How does an antibody grip a surface where acidic side chains sit beside aromatic rings? Carboxylates are costly to take out of water without hydrogen-bond partners, while rings offer flat faces to pack against. A binder has to handle both within a small area.

Our target is a sporulation initiation factor Spo0A C-terminal domain-containing protein from unclassified Bacillota, and the binder is an antibody Fv. All structures and changes in binding described here are computed predictions, not measurements.

Target sequence: MSDLDDILYQLGVYPTQRGYHITAVAVAIGRQEPEKLQMLTKWLYPAVALRCSCSSAAVERNLRATANRAWDTNSKLVSQIAQRELTGPPTAGDFVWMLCRHLSAQKKGA

Starting design: VH: EVKLLESGGGLVQPGGSQKLSCAASGFTFSDYIMSWVRQAPGKGLEWIGEILVNPSVKNYTPSLKDKFIISRDNAKNTLYLQMSKVRSEDTALYYCARAENIAPAYWGQGTTLTVSS VL: DIVMTQAAFSNPVTLGTSASISCRSSKSLLSSNGNQFLYWYLQKPGQSPQLLIYQFSKLASGVPDRFSSSGSGTDFTLRISRVEAEDVGVYYCAQLYDPPFTFGGGTKLEIK

This is the structural model for those sequences.
């Protein structure tokens, strides 16, 4: 029903923001290569950094800022995607993981 | 059935202020992005802005940002447009719209604001 | 702001034939996720706008499949096969790739 672009817009994350592209790449990699979600600093962030031509530290900072913005914009939707009631913004890694899981579950209903 | 009814238009002098309202029914108002779009006589559609589920998060057409304030009262199922320092160019039919996901999809009939000397 | 450009008038068409309405954006509407943030609206005479097509090619509820969208990147076309009298009105393309949401100037469909 809602794809990643619609979800991110509802979370206040727009295509012109630095975090938008980095989140989209992180989610794409996490869905294609789910093992990378188990070792964020060692596997996921370096892979995202290569694709985005930035440092792994910049990837983490942008994902964290994006997760915080998403929480501030629509904490109800963030909690729905996480499938639990959160009391604060997810970590950068949890944000990517819950988006990956949510999007994969939607496709299985077909 | 989604219903949107705009009100509060009428005649206003240049430099004046006006507040438009949009009464919503037939859906859970607080769950949807809401927007205002206007149409000057004989002209095309101009998006004014939107307000997200968090009422503090708003986006506006930049040229209108300092003149118009969008707000919502989720307890009253009502969207508002506060206009200030209006000019003759603000004469238009003002539509309220509810998004389907992110795009305006359900529109009211509009309320006409006329700014005349 | 992303500028959406349309001609103000289409060539008049005969009922039952096809019509095409063009739209150009000043920037690609293709997201990193592969979706295109292009939307089409119809405003019939005296009526409020109605959403026809969302996310480039998806038909809004109740819109007949004789409406379709094509194009890529910055150049888009709305096609109406077997034009009917009720299709008369002004067609707007629009984008929500990045706020602000912007409309084209509208293209009036005329019947011969």

H: and L: mark the antibody's heavy and light chains, each numbered sequentially, and residues without a prefix belong to the target. Every mutant is built on and compared with the best design so far, the incumbent.

## Mutant 1: H:N101S

Problem: Is predicted binding preserved in the H:N101S mutant?

Solution: Yes, essentially preserved. In CDR-H3, H:Asn101 rests against Asp6. The smaller serine keeps that contact and adds a hydrogen bond, but with no clear benefit, so the starting design remains the incumbent.

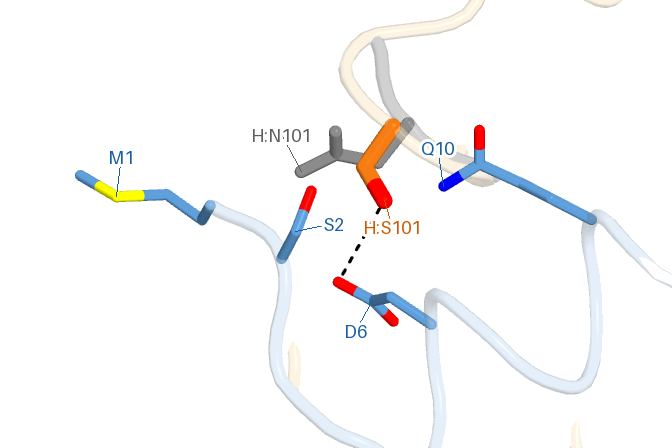
H:N101S near Ser2, Asp6 and Gln10, with the old side chain gray, the new one orange and target residues blue. Dashes in these pictures mark polar contacts in a single prediction; some don't hold up in repeat predictions, and the text doesn't count them.

## Mutant 2: L:Q55H

Problem: Would you expect L:Q55H to loosen the binder's hold?

Solution: No, it is predicted to tighten it. L:Gln55 in CDR-L2 hydrogen-bonds to Asp3 and Asp6. Histidine gives up Asp3 but both bonds to and packs against Asp6, so its compact ring may fit that carboxylate more snugly. L:Q55H is carried forward.

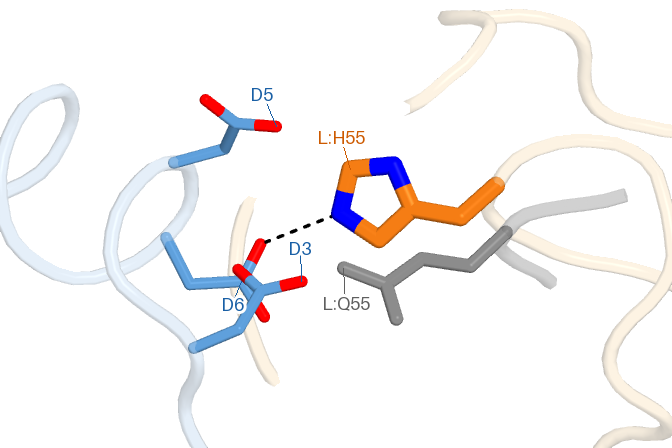
L:Q55H beside Asp3, Asp5 and Asp6.

## Mutant 3: H:D31Y/H:N54A

Problem: Is H:D31Y/H:N54A a stronger or weaker binder than the incumbent?

Solution: Much weaker, by prediction. H:Asp31 in CDR-H1 forms a salt bridge with Lys76, whereas tyrosine finds no lasting partner. H:Asn54 in CDR-H2 bonds to the Asp72 backbone and lies against Thr73, which alanine only grazes. Either loss could be responsible.

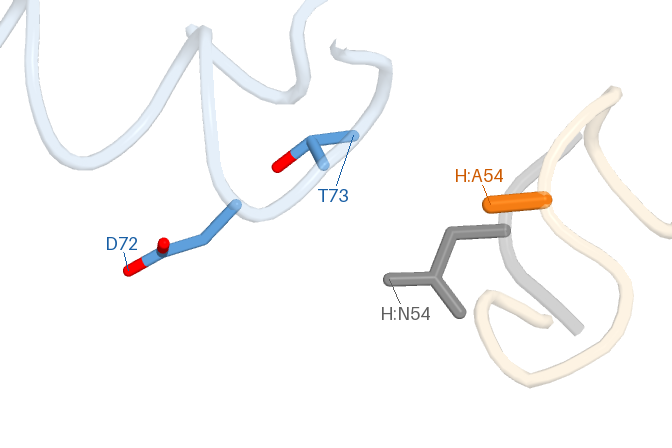
H:N54A beside Asp72 and Thr73.

## Mutant 4: L:F37Y/L:Y97K

Problem: Should L:F37Y/L:Y97K keep, gain or lose binding?

Solution: It is likely to lose a great deal. Tyrosine at L:37 in CDR-L1 adds a hydrogen bond to Asp5 but loses phenylalanine's contact with Pro15. In CDR-L3, lysine hardly reaches Pro15, where L:Tyr97 covers both Pro15 and Thr16. The L:Asp98 bond to Thr16 and the packing of L:Asn33 also go. We cannot divide the cost between the mutations.

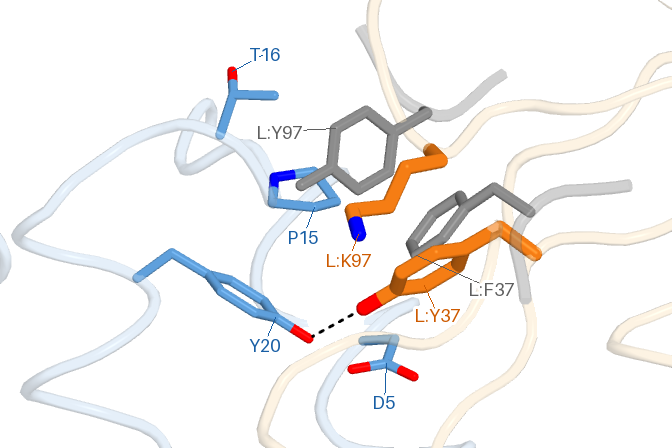
L:F37Y/L:Y97K with Asp5, Pro15, Thr16 and Tyr20.

## Mutant 5: H:N101E

Problem: Does the antibody bind better with H:N101E?

Solution: Yes, better in the model, even though this puts a negative charge near Asp6. Where asparagine simply leans on Asp6, the longer glutamate also hydrogen-bonds to Ser2 and Gln10, and its backbone bonds to Gln10 too. L:Tyr54 gains a bond to Asp6. This network plausibly outweighs the repulsion, and H:N101E joins the incumbent.

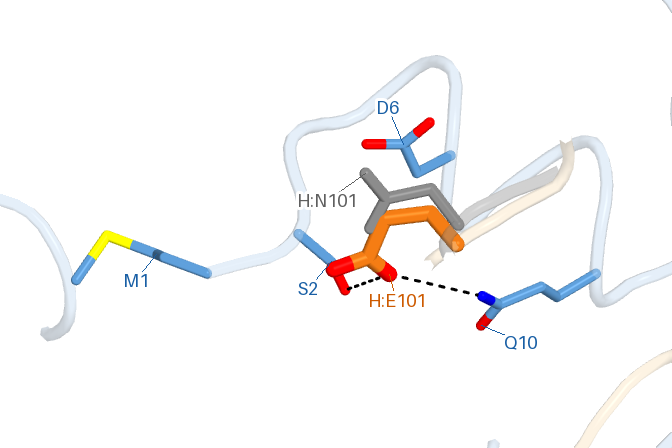
H:N101E among Met1, Ser2, Asp6 and Gln10.

## Mutant 6: L:Y97S

Problem: Is predicted binding preserved with L:Y97S?

Solution: No, it's reduced. Serine only brushes Pro15, giving up the ring's packing on Pro15 and Thr16, which probably contributes to the drop. The bonds from L:Asn33 to Asp5 and from L:Tyr54 to Asp6 also disappear. The incumbent keeps its tyrosine.

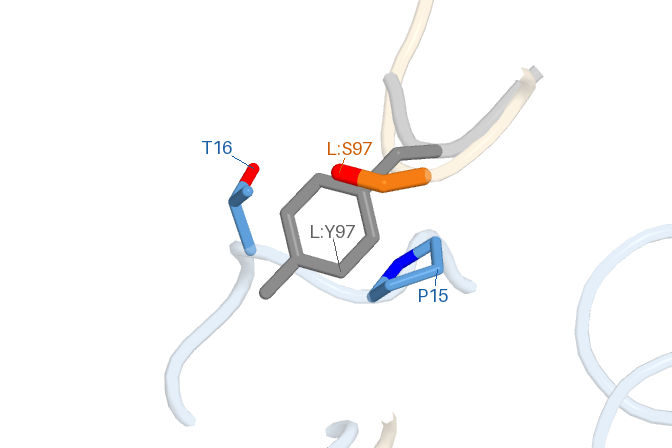
L:Y97S next to Pro15 and Thr16.

## Mutant 7: L:S32L

Problem: Would you expect L:S32L to loosen the hold?

Solution: Yes, the modelled hold loosens. L:Ser32 in CDR-L1 touches Tyr20 and His21 and hydrogen-bonds to the latter. Leucine packs against His21 and Ala24 but cannot supply that bond. A greasier contact seems a poor trade for the hydroxyl.

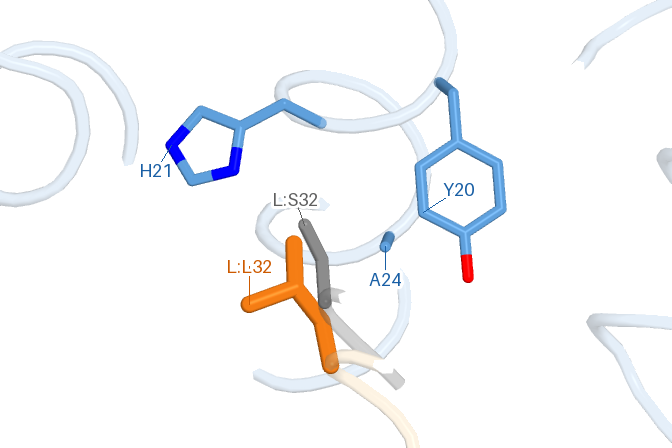
L:S32L near Tyr20, His21 and Ala24.

## Mutant 8: L:S31Y

Problem: Is L:S31Y a stronger or weaker binder than the incumbent?

Solution: Far weaker, the prediction says. Both residues touch Tyr20, but only serine bonds to Asp5. Tyrosine's hydroxyl lies much farther from the backbone and presumably cannot stand in for serine's. The neighboring bond from L:Ser32 to His21 is lost as well.

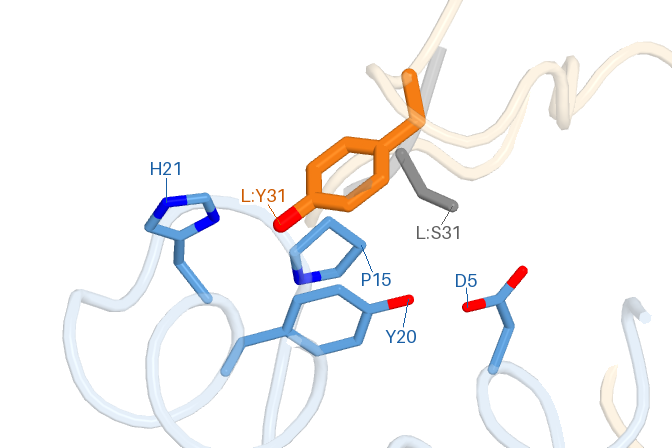
L:S31Y with Asp5, Pro15, Tyr20 and His21.

## Mutant 9: H:N59Y/L:Y97F

Problem: Is H:N59Y/L:Y97F expected to keep, gain or lose binding?

Solution: It is likely to lose heavily. Locally, little seems amiss. Tyrosine at H:59 in CDR-H2 retains asparagine's bond to Tyr14 and adds packing, while L:Phe97 still covers Pro15 and Thr16. However, H:Glu50, L:Leu96 and L:Pro99 all stop packing against Tyr9, with only L:Phe101 stepping in. A disturbed Tyr9 pocket may explain the result, though neither mutation can be singled out.

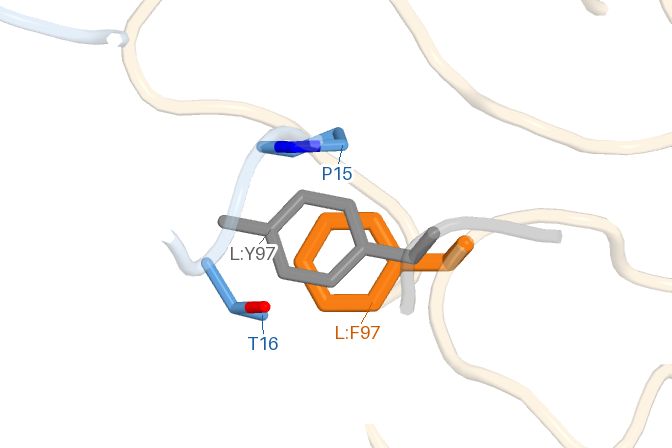
L:Y97F against Pro15 and Thr16.

## Mutant 10: L:N33K

Problem: Does the antibody bind better with L:N33K?

Solution: No, predicted binding is far worse. L:Asn33 in CDR-L1 packs against Leu4 and Asp5 and hydrogen-bonds to Asp5. Lysine looks like a natural partner for an acid, yet it keeps only the Leu4 contact and forms no salt bridge. The short amide's reach apparently matters more than opposite charge.

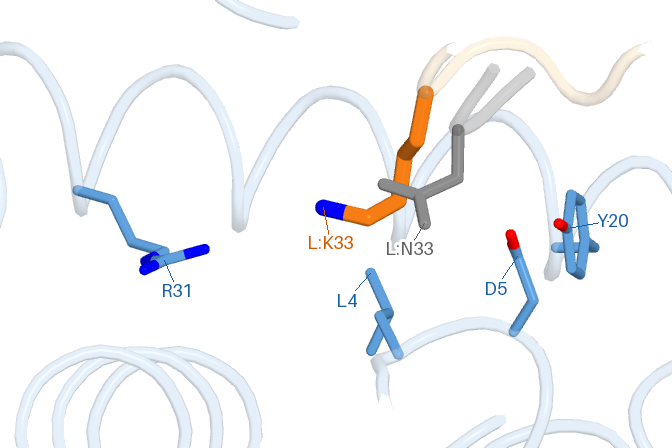
L:N33K with Leu4, Asp5, Tyr20 and Arg31.

## Mutant 11: L:N35F

Problem: Is predicted binding preserved in the L:N35F mutant?

Solution: No, it falls sharply. L:Asn35 in CDR-L1 hydrogen-bonds to both Asp3 and Asp5, which a phenyl ring cannot do. That is a plausible cause, but the mutant's modelled placement is too uncertain to read new contacts from.

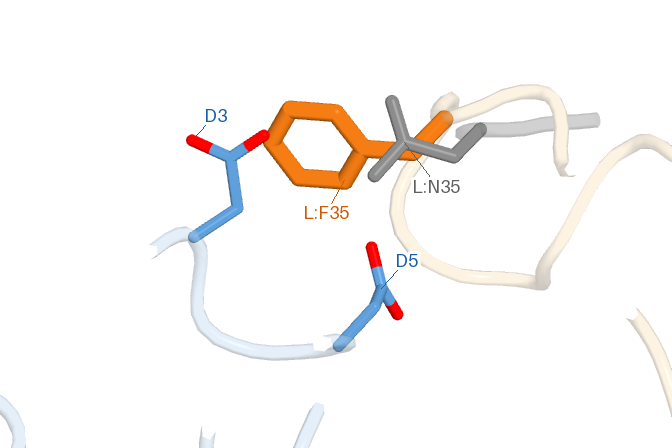
L:N35F near Asp3 and Asp5.

## Mutant 12: L:K27L/L:H55Q

Problem: Would you expect L:K27L/L:H55Q to loosen the hold?

Solution: Yes, it is predicted to loosen greatly. Neither lysine nor leucine at L:27 in CDR-L1 makes steady contact with the target. Glutamine at L:55 keeps the Asp6 bond and regains Asp3, while L:Ser32 lets go of His21 and L:Tyr54 loses its bond to Asp6. The direction agrees with mutant 2, but contacts at the mutated positions don't explain so large a drop.

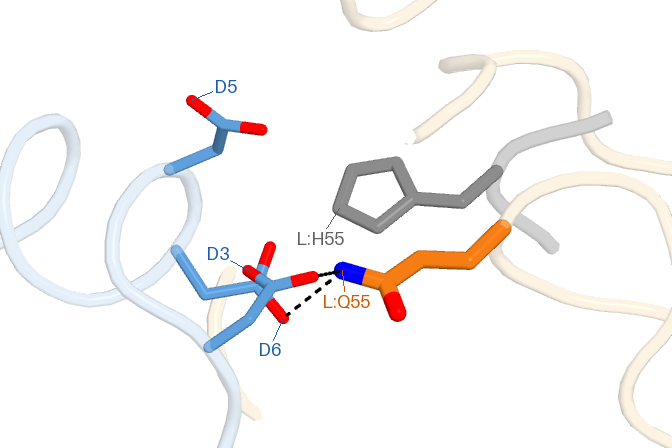
L:H55Q beside Asp3, Asp5 and Asp6.

## Mutant 13: H:I102S

Problem: Is H:I102S a stronger or weaker binder than the incumbent?

Solution: It is computed to be far weaker. H:Ile102 in CDR-H3 packs against Tyr9. Serine still touches the ring and adds a bond to Asp6, as L:Tyr54 loses its own. A small polar group is probably a poor substitute for isoleucine's branched hydrocarbon surface.

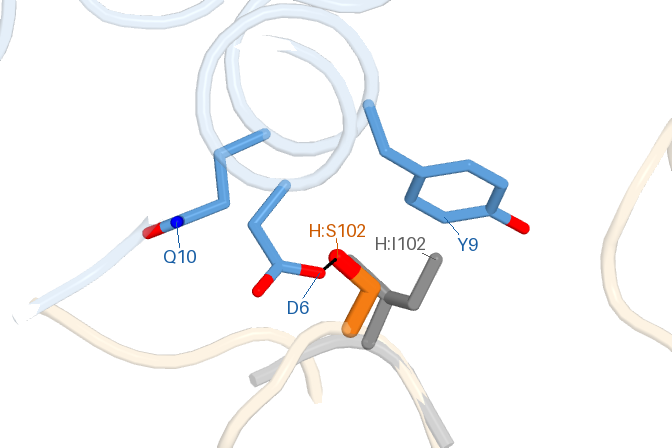
H:I102S among Asp6, Tyr9 and Gln10.

## Mutant 14: H:I102L/L:L96T

Problem: Should H:I102L/L:L96T keep, gain or lose binding?

Solution: It is likely to lose substantially. H:Ile102 and L:Leu96, in CDR-L3, both pack against Tyr9. Leucine shifts the branch point of the first, and threonine makes the second smaller and more polar. The pocket may be sensitive to shape, but no reliable pose emerges, and the two effects cannot be separated.

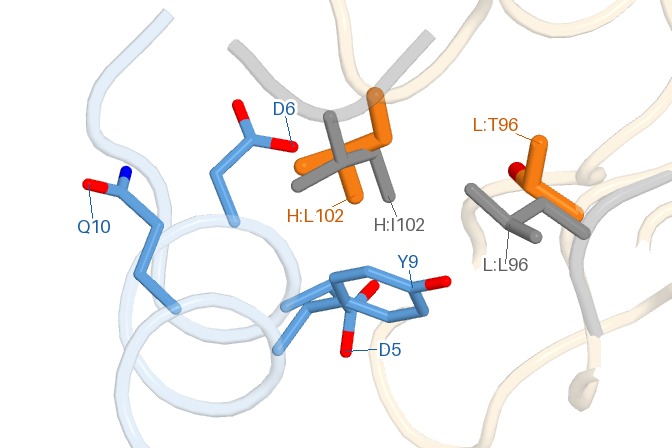
H:I102L/L:L96T with Asp5, Asp6, Tyr9 and Gln10.

## Mutant 15: H:E101R

Problem: Does the antibody bind better with H:E101R?

Solution: No, worse in the model. Arginine turns the repulsion with Asp6 into a salt bridge and bonds to the Met1 backbone. However, it gives up glutamate's bonds to Ser2 and Gln10, and L:Tyr54 leaves Asp6. Together with the asparagine and serine results, this suggests that the wider network counts for more than pairing directly with Asp6.

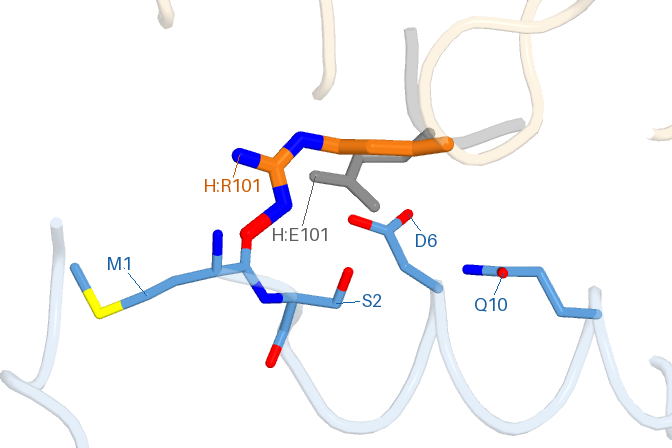
H:E101R among Met1, Ser2, Asp6 and Gln10.

## Mutant 16: H:L52N/L:Y97S

Problem: Is predicted binding preserved with H:L52N/L:Y97S?

Solution: Preserved and improved. H:Leu52 in CDR-H2 only skims its target neighbors, whereas asparagine bonds to the Gln10 backbone and packs against Thr73. Nearby, H:Asn54 gains a backbone-to-backbone bond with Thr73, although H:Glu101 loses a bond to Gln10. L:Ser97 again makes only glancing contact. Since L:Y97S alone lowers predicted binding, H:L52N is the likely source of the gain, though it is never tested by itself. Both mutations are carried forward.

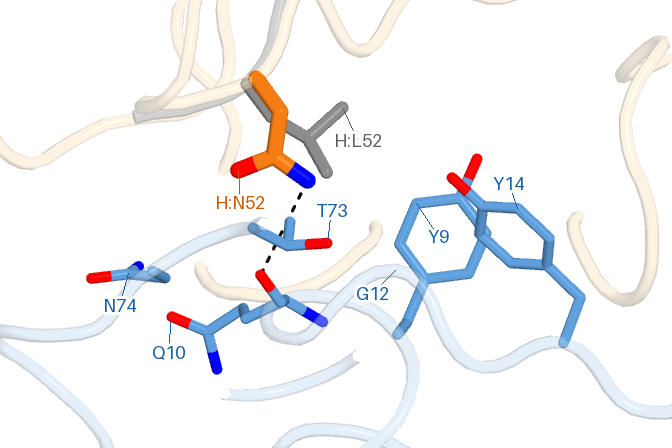
H:L52N with Tyr9, Gln10, Tyr14 and Thr73.

## Mutant 17: H:E100Q/L:H55Q

Problem: Would you expect H:E100Q/L:H55Q to loosen the hold?

Solution: No, the predicted hold is about unchanged. H:100 in CDR-H3 has no lasting target contact as either residue. Glutamine at L:55 now bonds to and packs against Asp6 just as histidine does, so histidine's earlier advantage may depend on context, or H:E100Q may offset its loss. The incumbent stays.

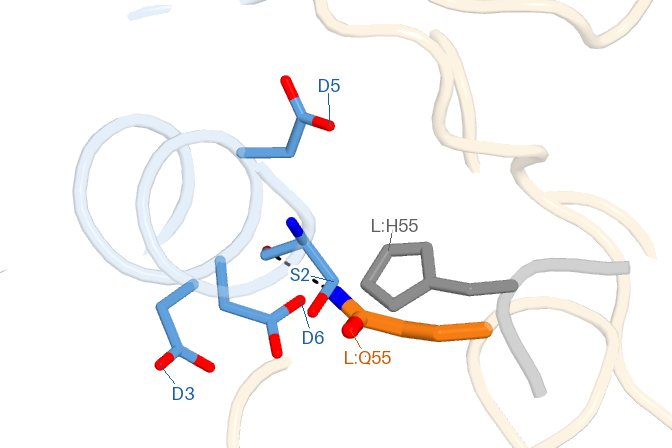
L:H55Q with Ser2, Asp3, Asp5 and Asp6.

## What this target wants

The best design overall is mutant 16, which carries H:L52N/H:N101E/L:Q55H/L:Y97S. Its interface is modelled with confidence, and it is predicted to bind far better than the starting design.

Final design: VH: EVKLLESGGGLVQPGGSQKLSCAASGFTFSDYIMSWVRQAPGKGLEWIGEINVNPSVKNYTPSLKDKFIISRDNAKNTLYLQMSKVRSEDTALYYCARAEEIAPAYWGQGTTLTVSS VL: DIVMTQAAFSNPVTLGTSASISCRSSKSLLSSNGNQFLYWYLQKPGQSPQLLIYHFSKLASGVPDRFSSSGSGTDFTLRISRVEAEDVGVYYCAQLSDPPFTFGGGTKLEIK

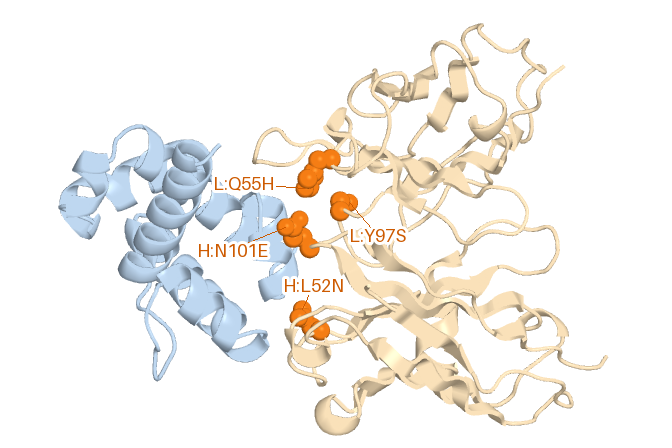
The whole final complex, with the target pale blue, the binder pale orange and side chains that differ from the start as orange spheres.

Around Asp3 and Asp5, the predictions favor short, neutral hydrogen-bonding side chains: L:Ser31, L:Asn33 and L:Asn35. Beside Asp6, they lean toward histidine at L:55, with glutamine tolerated in one setting. They also prefer glutamate at H:101, although its bonds to Ser2 and Gln10 do not persist in the final model, leaving that explanation tentative.

At Tyr9, they favor keeping the hydrophobic packing of H:Ile102, in a pocket shared with H:Ile33, L:Pro99, L:Phe101 and the hydrogen-bonding H:Glu50. Toward Gln10, Asp72 and Thr73, the favored design uses asparagines at H:52 and H:54 to reach the target's backbone, while H:Asp31 pairs with Lys76. At Pro15, the L:Tyr97 ring appears helpful but dispensable once H:Asn52 is present.

The predictions argue against putting bulky side chains in place of the small polar ones in CDR-L1, shrinking H:Ile102, or adding positive charge merely because an aspartate is near. They favor side chains whose length and shape fit the partner actually within reach.